Tuning a nanobody against a bacterial histidine kinase

The target is a bacterial histidine kinase, or possibly one domain of it: MSAKVILYVEDNEFNRKIVRDLLKRTKYELIEAHDGEAGVATAIEKKPDLILMDIQLPKISGMEAMRRIRSEESMAETPIIAITSFALSGDDVKAKEAGATAYLAKPYSPFDLLKAIRSLLPEA

The starting binder is this nanobody: QVQLQESGGGLVQPGGSLRLSCAASGFTFSIISSSWVRQAPGEGREWVSSIFSRSGLAWYADSVKGRFTIARDNVKNTLYLLMDSLKSDDTAVYYCAKMVYLPDGTVKYYWGQGTQVTVSS

The predicted pose of the binder on its target:
Amino acid sequence: MSAKVILYVEDNEFNRKIVRDLLKRTKYELIEAHDGEAGVATAIEKKPDLILMDIQLPKISGMEAMRRIRSEESMAETPIIAITSFALSGDDVKAKEAGATAYLAKPYSPFDLLKAIRSLLPEA
Amino acid sequence: QVQLQESGGGLVQPGGSLRLSCAASGFTFSIISSSWVRQAPGEGREWVSSIFSRSGLAWYADSVKGRFTIARDNVKNTLYLLMDSLKSDDTAVYYCAKMVYLPDGTVKYYWGQGTQVTVSS
């Protein structure tokens, strides 16, 4: 049975560690990218089953990264959860317009993140 | 000309039900996903639910989960939102939206005109 692969695009080491530790107790495999350009390249190359995309990234933003990923037809229906430090009215809609499947504001509970992942990508 | 037309809104009592429809015409390109988004008076837009066209994977905002169901009919090119156990907080204009893959490799998001849902006792 093949593990489902999650790509996490995040430049902050502590945030990557939090998600890494969270997913250790699951059947998901985690791969990581540290900026928006690397995130796009990794998504296209590895074709993960789900992407966690921090919006505020160096090089290109997570919004632009999502647009580029969605321009690849093979990635058209890959779930993308957009993660941001702010939640303003309408930000979830803006993230959806850029290609996000779901939107989570920081700080989020680990249970909320796992719930979002499992609703879009069942473990099996 | 691409058009999205919502219908099925109206006035309903709390606890009631409605079915919204969104008819799509003029699309010659692949639709990636379809969504419902609502806007209450004086508020920003709030995403409600989405469904992928090919896989049929559907997902919901926490505020409507368990009460609303999104569905699509790819033959009729129609998106639905089945709304049960309606509350006054559900009062809003409901918009249908579609994310489309264009031939030049870009993605575009199209919006309908909206249909009013009013839940009042």

The site spans helices, loops and a short piece of strand on the target. It includes the acidic E73, E77 and E97, the basic R70 and K96, and uncharged residues such as S71, P79, V93, T101 and L120. The nanobody meets it with all three CDR loops and part of its framework. Numbering runs sequentially along each chain and follows no antibody scheme.

All structures and binding effects here are computed predictions, not laboratory measurements. Each variant is built on and compared with the baseline, the best design so far.

R54->H, in CDR2, leaves predicted binding about the same, so the baseline stays. Arginine rests against the target's E77 and makes a backbone hydrogen bond to it. Histidine keeps only the bond, which suggests the packing adds little.

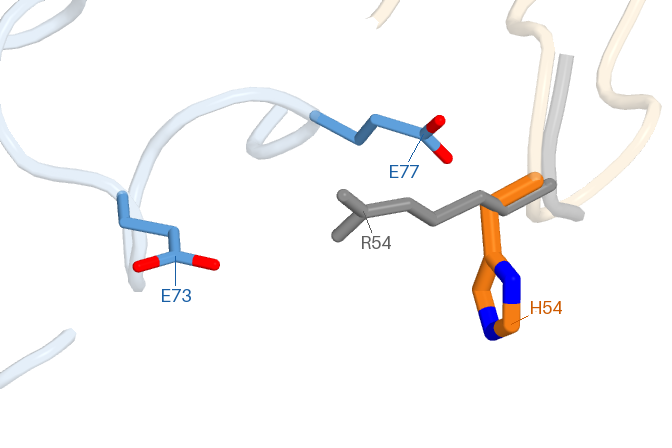
R54->H beside target E73 and E77, with the old side chain gray, the new one orange and target residues blue. The close-ups each come from a single predicted structure, whose polar contacts are dashed; the text follows the consensus of the predictions, so the two can differ.

With R54->N and L57->V together, predicted binding is weaker. Both shorten CDR2 side chains that touch the target, at E77 and L120 respectively. Lost reach is a plausible cause, but the variant cannot be placed reliably, so its contacts are unknown.

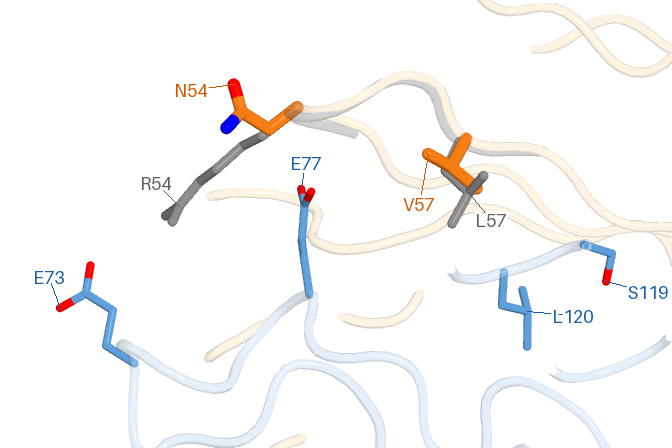
R54->N and L57->V with target E73, E77, S119 and L120.

Y109->Q, in CDR3, is expected to hurt. The tyrosine lies against target E97, and glutamine may lack the flat surface to do likewise, though no dependable structure emerges to confirm it.

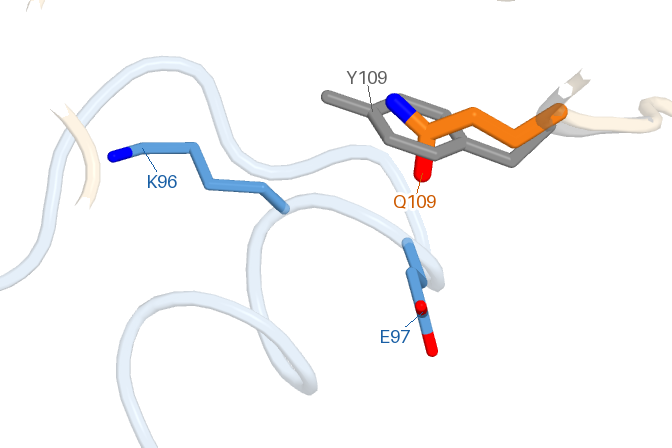
Y109->Q near target K96 and E97.

S55->R, in CDR2, is predicted to destabilize the complex. Serine hydrogen-bonds to target E77 through both backbone and side chain. Arginine offers a complementary charge, but may be too bulky for that close arrangement. Where it would sit is unresolved.

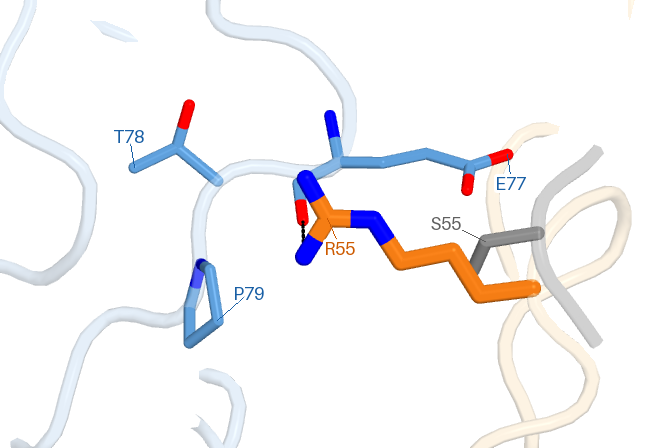
S55->R with target E77, T78 and P79.

When L57->K is paired with Y101->F in CDR3, predicted affinity falls. Lysine brings a charge to a hydrophobic contact with target L120, while phenylalanine lacks the hydroxyl that bonds to the backbone of target S71. The binding geometry is uncertain, and either mutation could be responsible.

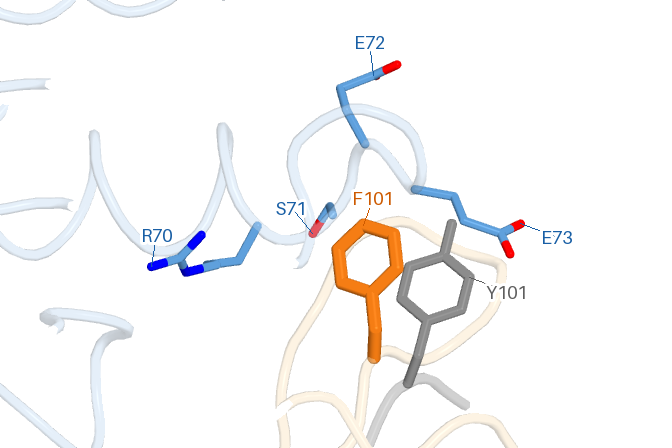
Y101->F, laid onto the baseline's pose, with target R70 through E73.

F52->Y with R54->N, both in CDR2, is predicted to weaken binding. The original phenylalanine sits against target E77 and T101, and the arginine also touches E77. One mutation adds a hydroxyl and the other removes a positive charge near an acidic patch. No clear pose results, and their effects cannot be separated.

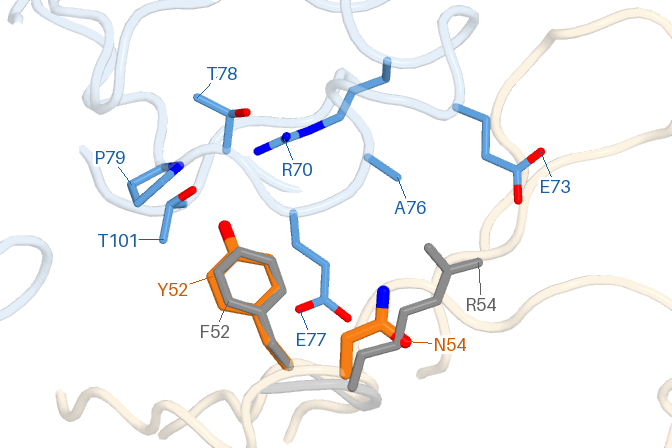
F52->Y and R54->N, overlaid on the baseline's pose, near target E73, E77 and T101.

Combining F52->H and L57->S is expected to hurt. Smaller, more polar residues replace two hydrophobic ones that cover target E77, T101 and L120. Poorer packing is a reasonable guess, although the modelled complex is too uncertain to show it.

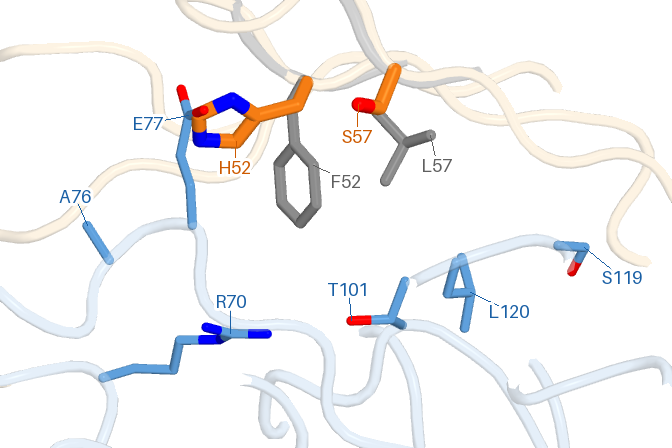
F52->H and L57->S, superimposed on the baseline's pose, near target E77, T101 and L120.

Y101->R makes predicted binding much stronger and becomes the baseline. Tyrosine touches target S71 and E73 and hydrogen-bonds to the S71 backbone, whereas arginine only leans on S71. Elsewhere, binder M99 picks up target G99, and binder W47 loses a backbone hydrogen bond to target D92. A positive charge may suit this glutamate-rich stretch, but the contacts alone do not explain so large a gain.

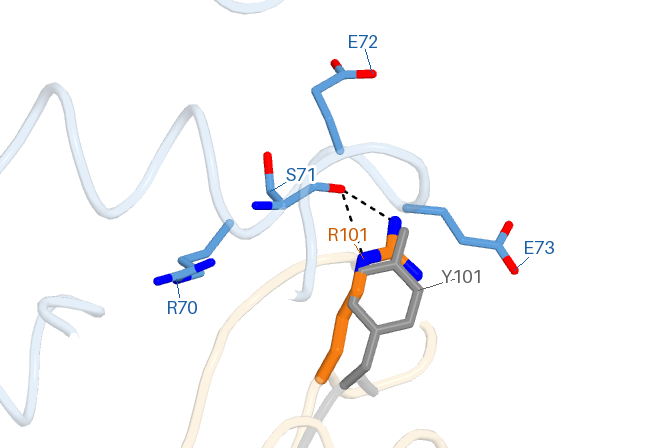
Y101->R beside target R70, S71, E72 and E73.

R101->N leaves predicted affinity essentially unchanged, and arginine stays. Asparagine still touches target S71 and restores the bond to its backbone, while binder R54 gains a salt bridge and a hydrogen bond to target E73. Position 101 therefore seems not to require a charge, and may simply prefer a flexible polar residue to a ring.

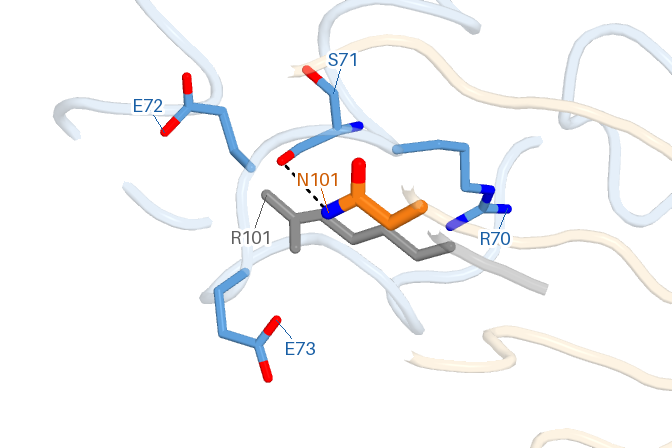
R101->N beside target R70 through E73.

S30->R in CDR1, together with Y109->W, is predicted to strengthen binding, and both carry forward. Serine has no steady partner, but arginine forms salt bridges with target E73 and E77. Tryptophan keeps the packing against target E97, extends it to K96 and hydrogen-bonds to the E97 backbone. Binder R54 and R101 also form salt bridges with target E73. Charge pairing and the broader ring could each contribute.

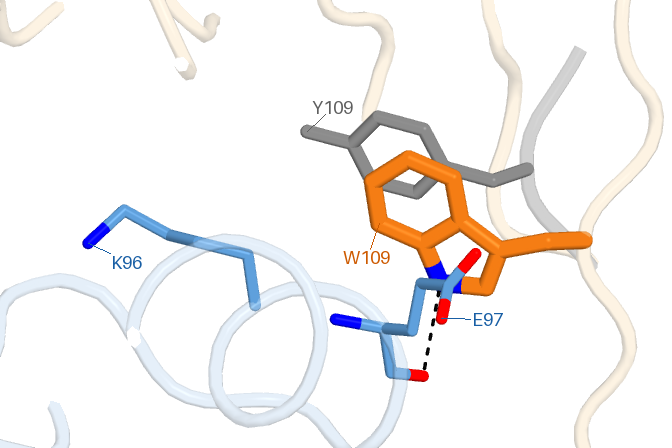
Y109->W with target K96 and E97.

With F52->N, predicted affinity falls sharply. In this baseline the phenylalanine presses against target R70 and E77. The asparagine variant finds no convincing placement, perhaps because a small amide cannot fill the space the ring occupies.

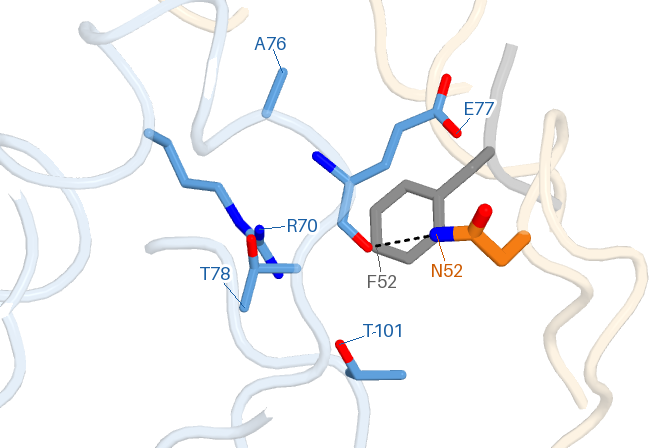
F52->N among target R70, A76, E77 and T101.

W59->Q in CDR2 plus M99->S in CDR3 is predicted to destabilize the complex greatly. Tryptophan covers target T101 and L120 and bonds to the T101 backbone, while methionine only grazes target R70, K96 and G99. That makes the lost tryptophan the likelier cause, but neither mutation is tested alone and the new contacts are unknown.

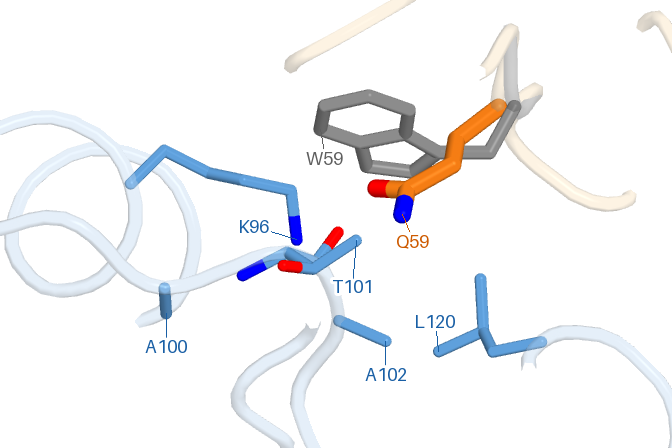
W59->Q, laid onto the baseline's pose, near target K96, T101, A102 and L120.

F52->Y with A58->I, both in CDR2, is expected to help a great deal, and the pair joins the baseline. Where phenylalanine touches target R70 and E77, tyrosine lies against E77 and T101 and hydrogen-bonds to T101. Isoleucine just brushes target L120, where alanine has no steady contact. Binder L57 now meets target P79 and L120, and binder W59 reaches target K96 but gives up its bond to the T101 backbone. Binder R101 lets go of target E73.

The new hydroxyl bond and the resettled loop may both matter. Tyrosine fares worse in its earlier pairing with R54->N, so the accompanying residues seem to count.

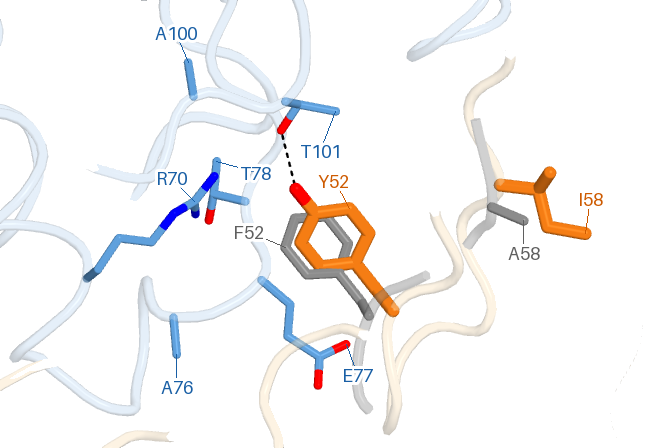
F52->Y and A58->I with target R70, E77, A100 and T101.

S55->H with L57->I gives weaker predicted binding. Histidine rests on target E77 and keeps the backbone bond, but loses serine's side-chain bond. Isoleucine retains target P79, yet both it and binder W59 lose target L120. Either the polar or the hydrophobic loss could explain the drop.

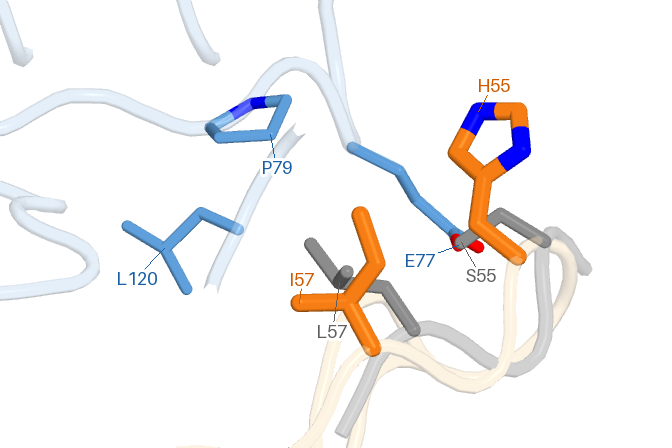
S55->H and L57->I beside target E77, P79 and L120.

V107->Y, in CDR3, is predicted to weaken binding severely. Tyrosine keeps valine's contact with target R70 and adds hydrogen bonds to the backbone of target E97 and A98. However, binder S53 loses its backbone bond to target E77, binder M99 leaves target G99, and binder R101 trades target S71 for E73. The larger ring apparently wins local bonds by disturbing the wider fit.

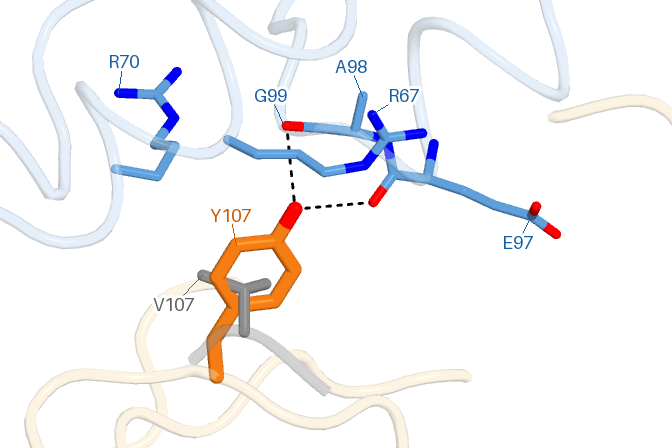
V107->Y near target R67, R70, E97, A98 and G99.

Y52->T makes predicted binding much weaker. Threonine still touches target E77, but the packing and hydrogen bond with target T101 disappear, and binder W59 loses T101 too. Binder R101 gains a contact with target E73, evidently too little to compensate. A hydroxyl seems insufficient without the ring that gives it reach.

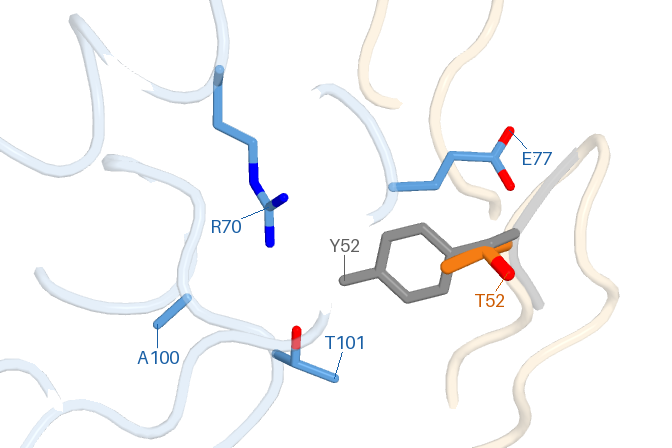
Y52->T with target R70, E77, A100 and T101.

The best design overall carries S30->R, F52->Y, A58->I, Y101->R and Y109->W. Its interface is modelled with confidence, and its predicted binding is much stronger than the starting nanobody's.

Its sequence is: QVQLQESGGGLVQPGGSLRLSCAASGFTFRIISSSWVRQAPGEGREWVSSIYSRSGLIWYADSVKGRFTIARDNVKNTLYLLMDSLKSDDTAVYYCAKMVRLPDGTVKWYWGQGTQVTVSS

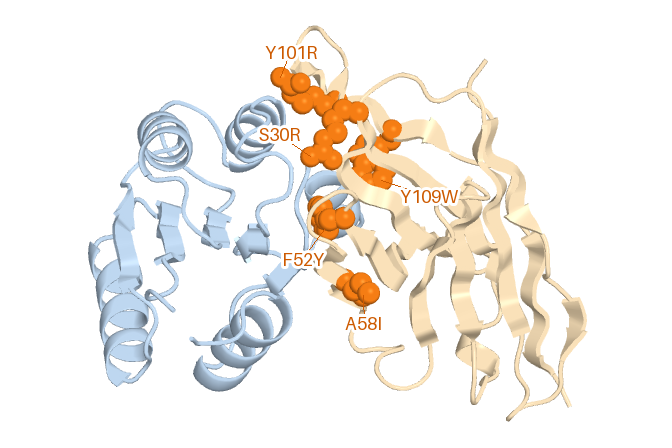
The whole final complex, with the target pale blue, the binder pale orange and the mutated side chains as orange spheres.

The predictions favor a binder that surrounds the target's E73 and E77 with positive charge and hydrogen bonds: arginines at binder positions 30 and 54, the backbone of 53 to 55, and a small serine at 55. Histidine is tolerated at 54 in the starting design. Next to this, the target's P79, T101 and L120 are best covered by an aromatic ring at binder position 52, with tyrosine alongside I58 doing best, plus leucine at 57 and tryptophan at 59. In CDR3, the predictions prefer arginine or asparagine at 101 by target S71, a compact valine at 107 by target R70, and a broad aromatic at 109 over target E97.

They argue against shrinking the rings at binder positions 52 and 109 or adding bulk at 55 and 107. Replacing L57 or W59, or putting asparagine at 54, also looks unfavorable, though that evidence comes only from paired mutations. Extra hydrogen bonds are not expected to pay if they unsettle the rest of the interface.